The target was translation initiation factor IF-3 from an uncultured Oscillibacter species.

Target sequence: MNYGKFRFEQSKREKEARKNQHVVEIKEIRMSPGIDIGDFNTKLKNAQKFIAEGNRVKVSVRFRGREMAHTDIGRTLLKRFAEQCAETAALDKDAKLEGRMMSIFLSPKTGK

Starting minibinder sequence: SEPKRLLRRFQRLERRVKRFKKRVARAGRRIHRRLSRLDENDYENIMYPIDMAIDSTIFAIQDVMDALEEIIEEEEALQ

The predicted pose of the binder on its target:
Amino acid sequence: MNYGKFRFEQSKREKEARKNQHVVEIKEIRMSPGIDIGDFNTKLKNAQKFIAEGNRVKVSVRFRGREMAHTDIGRTLLKRFAEQCAETAALDKDAKLEGRMMSIFLSPKTGK
Amino acid sequence: SEPKRLLRRFQRLERRVKRFKKRVARAGRRIHRRLSRLDENDYENIMYPIDMAIDSTIFAIQDVMDALEEIIEEEEALQ
């Protein structure tokens, strides 16, 4: 066996395997209930990019204490966010309020 | 009162940081338009952590404001 050729081919296979591996991460997107449309669209583009890269995305609305009386605003925002990602992402969990944060999770839809 | 004075100072700080966020966004778009080598993906990768850091700062300021509002409410309830 040619030792040098064997080591080169083994290293190449290991390099290609590591390159093909993708560590699924949970990327975060946070917003306020009063987010303006420009900032919303910026965050939406970020989320769509993360999903295209194979990551899960946690999308959260963070409420001020005084805003806790109107958490339905955040639920509506998160629903719109999920709908605008629906071509490429599945909604893993309905909006859940924990403390002052309401969150959903978006996962990439399985391609081939 | 001292909590009320501190609350006003943090309210001003929040407004300043929100204005700074808008200036950073405008500067980023200007740079993106002028640098043809910087494609959309690279631009977003550069700007995302900056946007996250600014938002985290705004949220921390709001946490302080919420705490000060609770203190003011408690002091008023004791009167």
């Amino acid at each position: 066996m040619n030792y040098g050729k064997f080591r080169f081919e083994q290293s190449k296979r290991e390099k290609e395997a590591r390159k093909n591996q993708h560590v699924v991460e949970i990327k975060e997107i946070r917003m306020s209930p009063g987010i303006d449309i420009g900032d919303f669209n910026t965050k939406l583009k970020n989320a769509q990019k993360f999903i295209a890269e194979g990551n899960r995305v946690k999308v959260s609305v963070r409420f001020r204490g005084r805003e806790m009386a109107h958490t339905d605003i955040g639920r509506t925002l998160l629903k719109r966010f999920a709908e605008q990602c629906a071509e490429t992402a599945a909604l893993d969990k309905d909006a859940k309020l924990e403390g002052r944060m309401m969150s959903i999770f978006l996962s990439p839809k399985t391609g081939k | 009162s001292e909590p009320k004075r501190l609350l006003r100072r943090f309210q001003r700080l929040e407004r300043r940081v929100k204005r700074f966020k808008k200036r950073v966004a405008r500067a980023g778009r200007r740079i993106h338009r002028r640098l043809s080598r910087l494609d959309e993906n690279d631009y977003e990768n550069i700007m995302y952590p900056i946007d996250m850091a600014i938002d985290s700062t705004i949220f921390a300021i709001q946490d302080v404001m919420d705490a000060l509002e609770e203190i003011i409410e408690e002091e008023e309830a004791l009167q």

All structures and binding outcomes described here were computed, not measured.

## Round 1: S56N

With S56N, the binder was predicted to hold the target more tightly. S56, on the binder's second helix, had only grazed R30 on a target strand, whereas asparagine formed a hydrogen bond to it. The longer polar side chain probably bridged the gap better, although binder Q62 lost its hydrogen bond to target R62. This variant became the parent, the design on which the next edits were made.

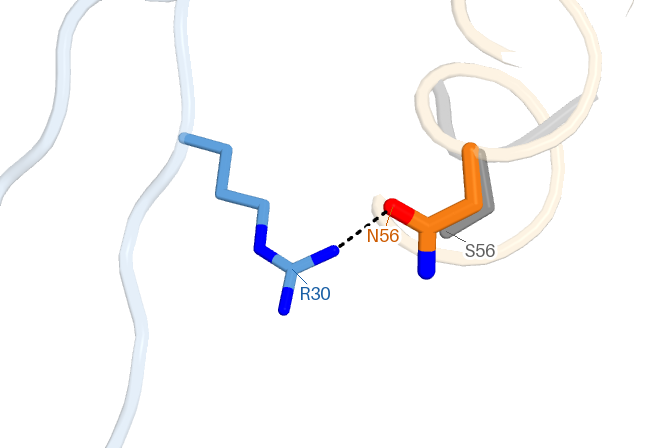
S56N beside target R30, with the old side chain in gray, the new one in orange and target residues in blue. Here and below, any dashes link polar atoms that lie close in one sampled model; the discussion ignores those that don't recur across predictions.

## Round 2: K21R/D55F

Modeling suggested that K21R/D55F cost the binder much of its affinity. In the parent, K21 on the first helix formed a salt bridge with target D39, and D55 on the second formed one with target K43, each also lying near a like charge. The variant had no reliable bound pose. Replacing an acid with a bulky aromatic ring may have disrupted this charged patch, but the two edits could not be judged separately. Neither was kept.

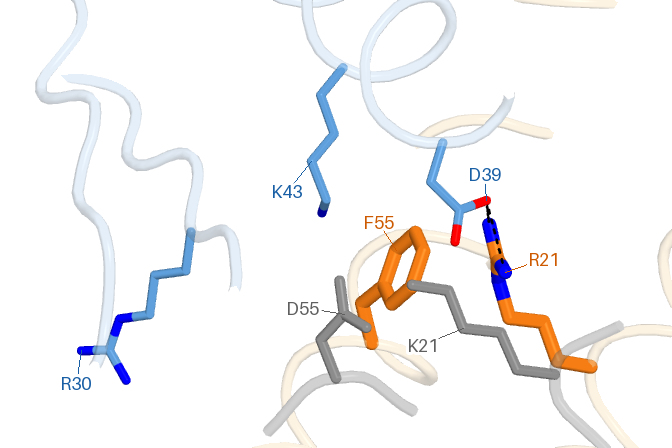
K21R/D55F with target R30, D39 and K43.

## Round 3: D66S/E69D

For D66S/E69D, the computed verdict was a greatly impaired binder. Late in the second helix, D66 had packed against and formed salt bridges with target loop residues R64 and R100. Serine offered R100 only a hydrogen bond, though it kept the one to the target's G65 backbone. D69 preserved the glutamate's salt bridges with target R64 and R66.

Farther away, binder N56 lost its bond to target R30, and binder Y48 its packing against target N46. Removing the charge at 66 was a plausible cause, though not an isolated one, and the parent stood.

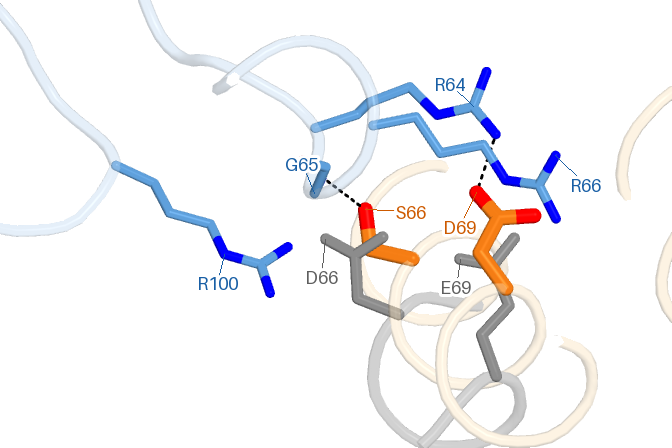
D66S/E69D with target R64, G65, R66 and R100.

## Round 4: M65D

Carrying M65D, the binder was expected to grip the target far more weakly. Methionine on the second helix had packed against target R64, and aspartate replaced that packing with a salt bridge. Meanwhile, binder K18 and K21 came close to target R66 and R64, respectively, and binder K21 and K22 lost their salt bridges with target D39 and D36. An arginine has a nonpolar stem as well as a charged tip, and covering the stem may have mattered more here. The edit was dropped.

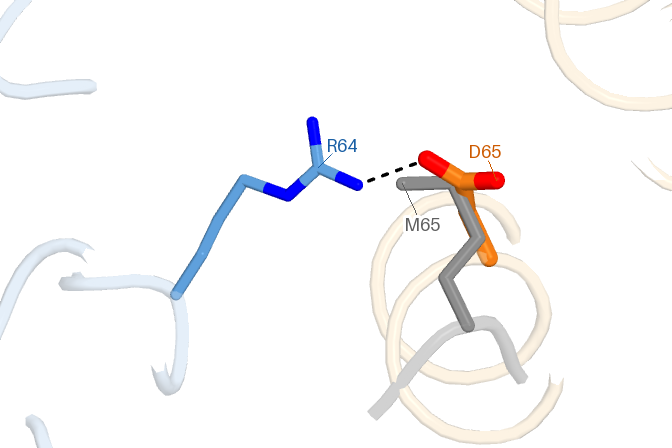
M65D beside target R64.

## Round 5: D66E

Upon D66E, modeled affinity fell sharply. The parent's aspartate had engaged target R64 and R100 while hydrogen bonding to the G65 backbone, but the glutamate variant could not be placed with confidence. Because the edit kept the charge and added just one methylene group, the site appeared sensitive to side-chain length. D66 stayed.

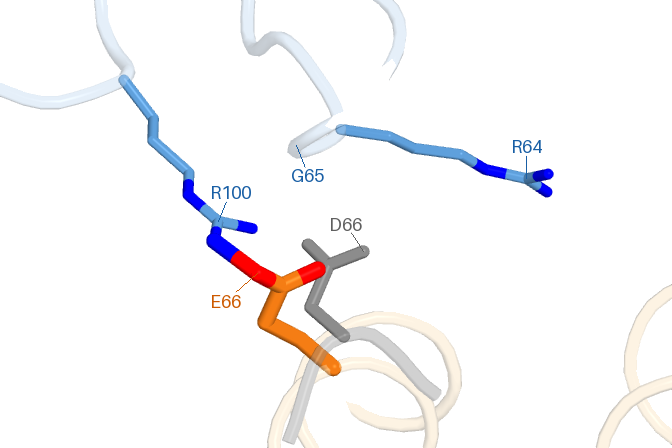
D66E with target R64, G65 and R100.

## Round 6: D66Q

The D66Q variant was predicted to be a much poorer binder. Again, no dependable pose emerged. Glutamine can form hydrogen bonds, but it is longer than aspartate and lacks the charge that had paired with target R64 and R100. Together with the serine and glutamate variants, this suggested that the position needed a side chain both short and acidic. The parent was unchanged.

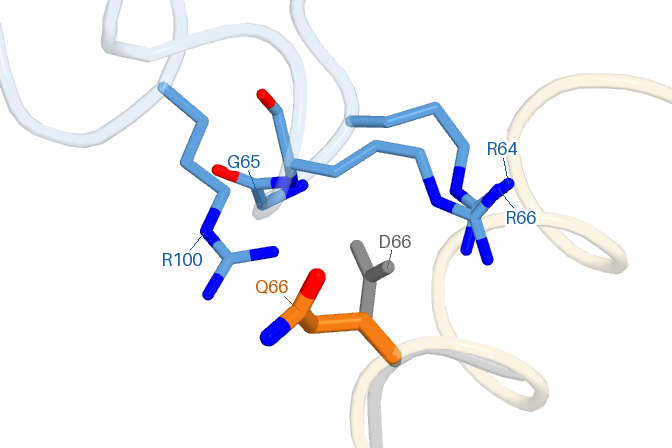
D66Q laid onto the parent's pose, with target R64, G65, R66 and R100.

## Round 7: D51S

With D51S in place, the target was predicted to be held more weakly. This second-helix position had lain near target D39 and K43 in the starting design, but neither the parent's aspartate nor the new serine made a consistent target contact. Binder Q62 even gained a hydrogen bond, and binder D66 a salt bridge, with target R62. The contacts did not explain the decline, and D51 was retained.

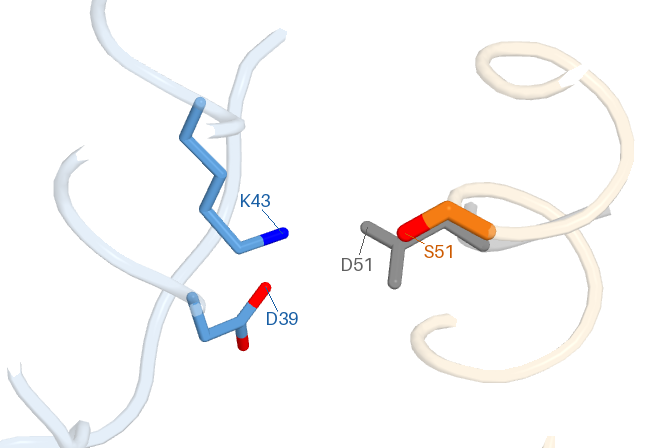
D51S with target D39 and K43.

## Round 8: N45D

Modeling suggested that the binder kept about the same affinity after N45D. Asparagine, early in the second helix, had hydrogen bonded to K49 on a target helix. Aspartate turned this into a salt bridge but also brought a negative charge close to target E53. The attraction and repulsion may have canceled, and the edit was not carried forward.

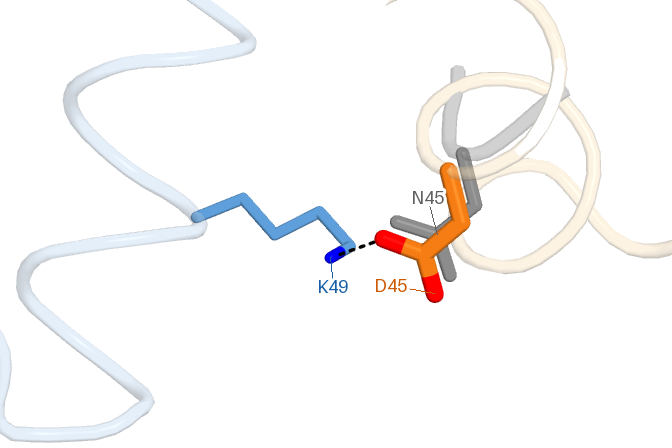
N45D beside target K49.

## Round 9: Y48R

For Y48R, the prediction was a severely weakened binder. The tyrosine, on the second helix, had packed against target N46 and F50 and hydrogen bonded to the backbone of target E28. Arginine reached target N46 and K49, but gave up F50 and E28 and put its positive charge near that of K49.

The pose shifted. Binder M52 and Q62 found new contacts, while binder K22, E40 and N45 lost theirs with target D36, K45 and K49, respectively. The aromatic ring and its hydroxyl had probably helped seat the helix, and Y48 stayed.

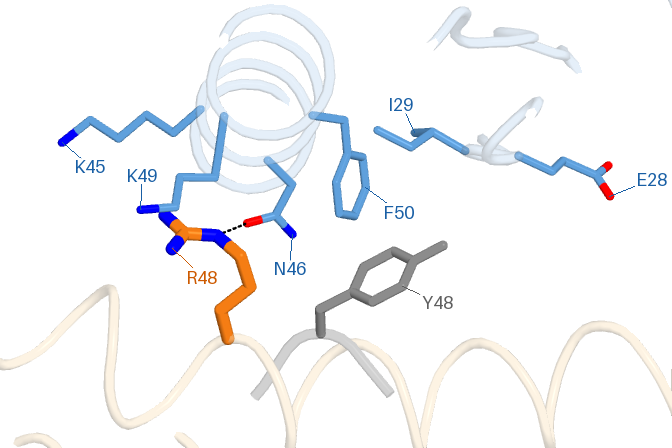
Y48R with target E28, I29, K45, N46, K49 and F50.

## Round 10: M65H/E69Y

After M65H/E69Y, the binder's computed hold on the target was far weaker. Histidine only brushed target R64 and R66, where methionine had packed against R64. Tyrosine made no lasting contact, where glutamate had formed salt bridges with these arginines. Binder D66 also lost its salt bridge with R64, while binder E14 gained one. Lost packing and lost charge could each have contributed, and the pair was discarded.

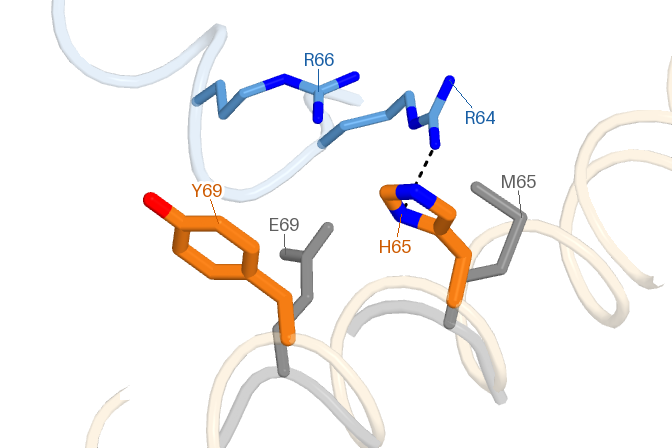
M65H/E69Y with target R64 and R66.

## Round 11: E69R

Modeling pointed to a large loss of affinity upon E69R. The parent's glutamate had paired with target R64 and R66, and reversing its charge left no trustworthy bound structure. Repulsion between the new arginine and the target's own was the likely reason. E69 remained in the parent.

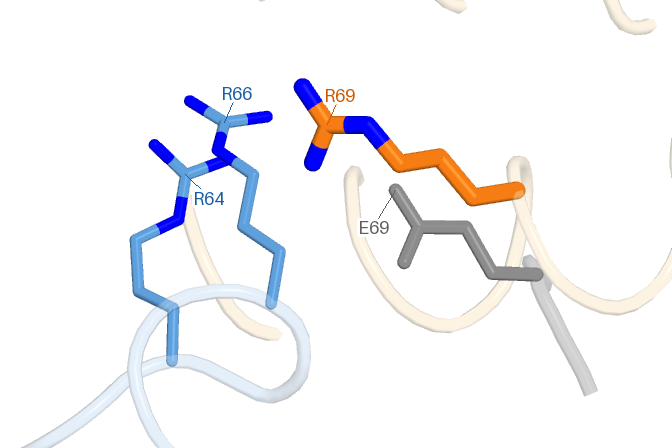
E69R with target R64 and R66.

## Round 12: N41S/M65L

The computed verdict on N41S/M65L was an improved binder. N41 had packed against target K49 from the near end of the second helix, and the smaller serine scarcely reached it. Leucine at 65 packed against target R64, as methionine had. Elsewhere, binder K22 lost its salt bridge with target D36.

These contacts gave no clear reason for the gain. Leucine may have offered R64 a less flexible nonpolar surface, but neither edit was tested alone. Both passed into the new parent.

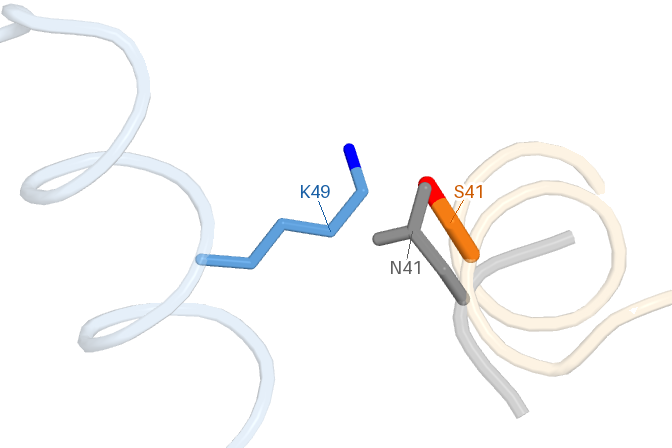
N41S beside target K49.

## Round 13: N56D

With N56D, the binder was expected to hold the target about as tightly as the parent did. The hydrogen bond to target R30 became a salt bridge. Asparagine and aspartate are similar in size, and serine had fared worse than asparagine, so reaching R30 with a polar group seemed to matter more than carrying a charge. N56 was kept.

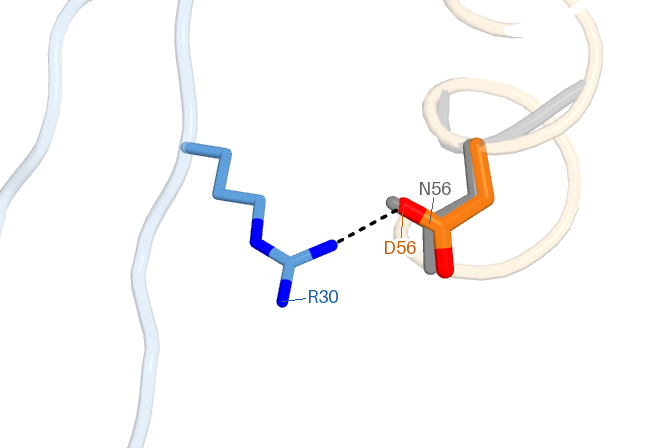
N56D beside target R30.

## Round 14: D63S

Modeling suggested that the binder lost affinity upon D63S. Aspartate on the second helix had formed a salt bridge with R62 on a target strand. Serine made a hydrogen bond to that arginine, and binder Q62 added one too, but these neutral contacts apparently did not make up for the charge pair. The parent kept D63.

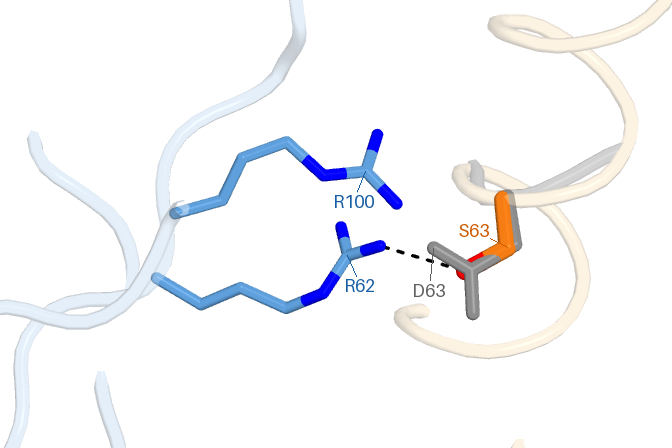
D63S with target R62 and R100.

## Round 15: F59G

The F59G variant was predicted to be a far weaker binder. Phenylalanine, midway along the second helix, had lain against the target strand residues R30, M31 and R62. Glycine made only a glancing contact with R62. Removing the ring probably left this surface uncovered, and glycine's flexibility may also have loosened the helix. The edit was set aside.

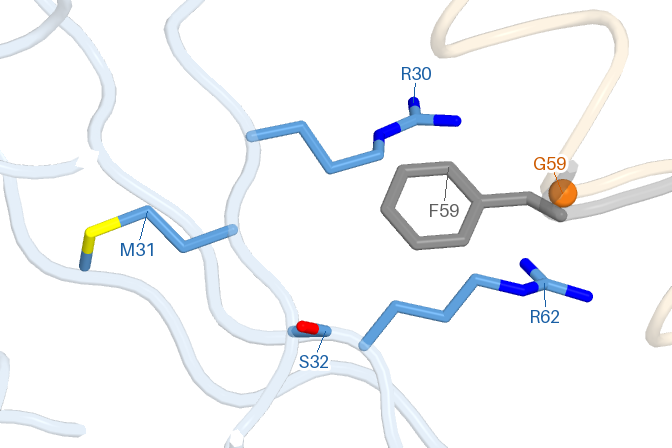
F59G with target R30, M31, S32 and R62.

## Round 16: L65P

With L65P, the modeled grip on the target weakened greatly. Proline hardly met target R64, against which leucine had packed. Binder D66 also stopped packing against R64 and binder E69 lost its salt bridge to it, although binder E14 gained one. Proline cannot donate a backbone hydrogen bond, so it may have distorted the helix and disturbed its neighbors. L65 stayed.

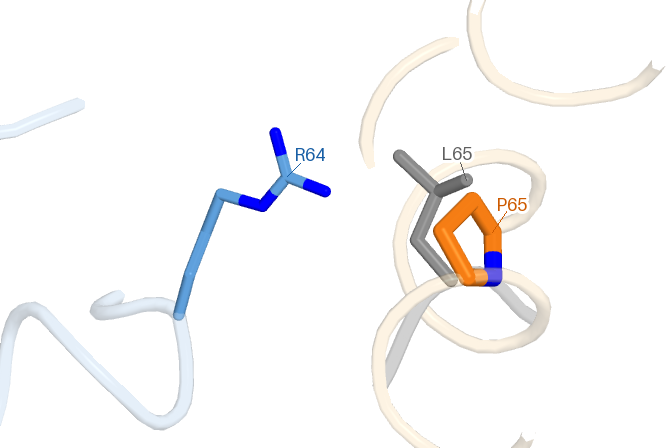
L65P beside target R64.

## Round 17: E44L

Modeling suggested that the binder gained affinity upon E44L. In the parent, this second-helix glutamate packed against target K49 but no longer made the salt bridge with target K45 seen in the starting design. Leucine packed against both lysines. Their long nonpolar stems probably suited a hydrophobic neighbor better than an acid with no steady charge partner. The edit was adopted.

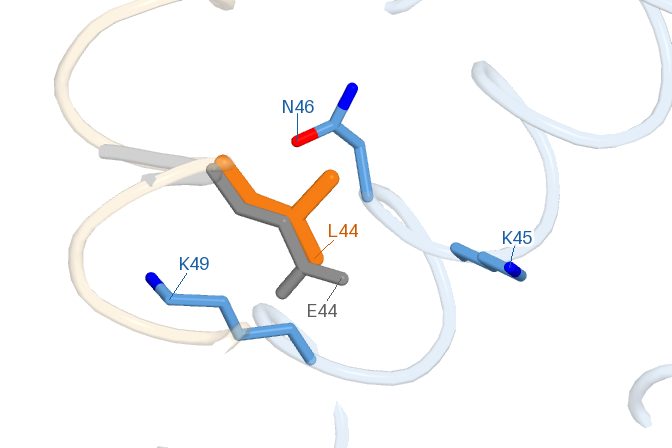
E44L with target K45, N46 and K49.

## The final design

The best design carried N41S/E44L/S56N/M65L and was predicted, with a confidently modeled interface, to bind far better than the starting design.

Final sequence: SEPKRLLRRFQRLERRVKRFKKRVARAGRRIHRRLSRLDESDYLNIMYPIDMAIDNTIFAIQDVLDALEEIIEEEEALQ

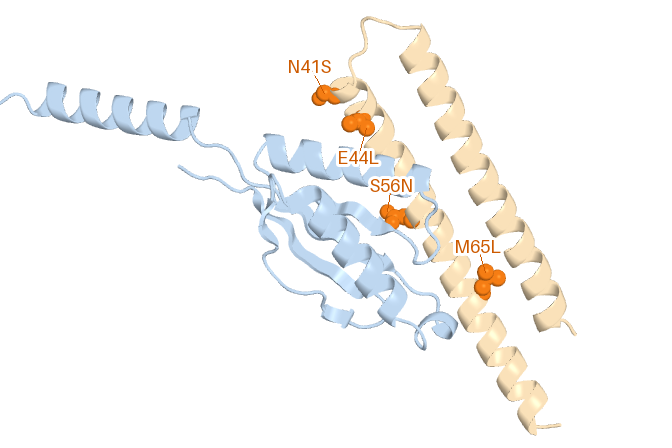
The whole final complex, with the target in pale blue, the binder in pale orange and the side chains that differ from the start as orange spheres.

Against this target, the predictions favored a binder whose second helix combined aromatic packing with well-placed acids. Y48 suited target N46, F50 and the E28 backbone, while F59 covered target R30, M31 and R62. The target's arginine cluster called for acids at binder positions 63, 66 and 69, facing R62, R64/R100 and R64/R66, respectively. At 66, only aspartate served among the residues tried. Binder E70, paired with target R100, and binder E40, paired with target K45, also belonged to the interface but were never edited.

The predictions also favored leucine at binder position 44, against target K45 and K49, and a nonpolar side chain at 65, against target R64, although leucine there was tested only together with N41S. Positions 45 and 56 accepted either asparagine or aspartate. Binder K21 and D55, paired with target D39 and K43, were best left as they were, as was D51 despite its lack of steady contacts.

The changes to avoid, by these predictions, were replacing the aromatic residues with arginine or glycine, lengthening D66, removing or reversing the acidic charges facing the arginines, and putting aspartate or proline at 65. A new salt bridge did not by itself improve predicted binding, and beside this target's lysines and arginines, nonpolar packing was sometimes preferred.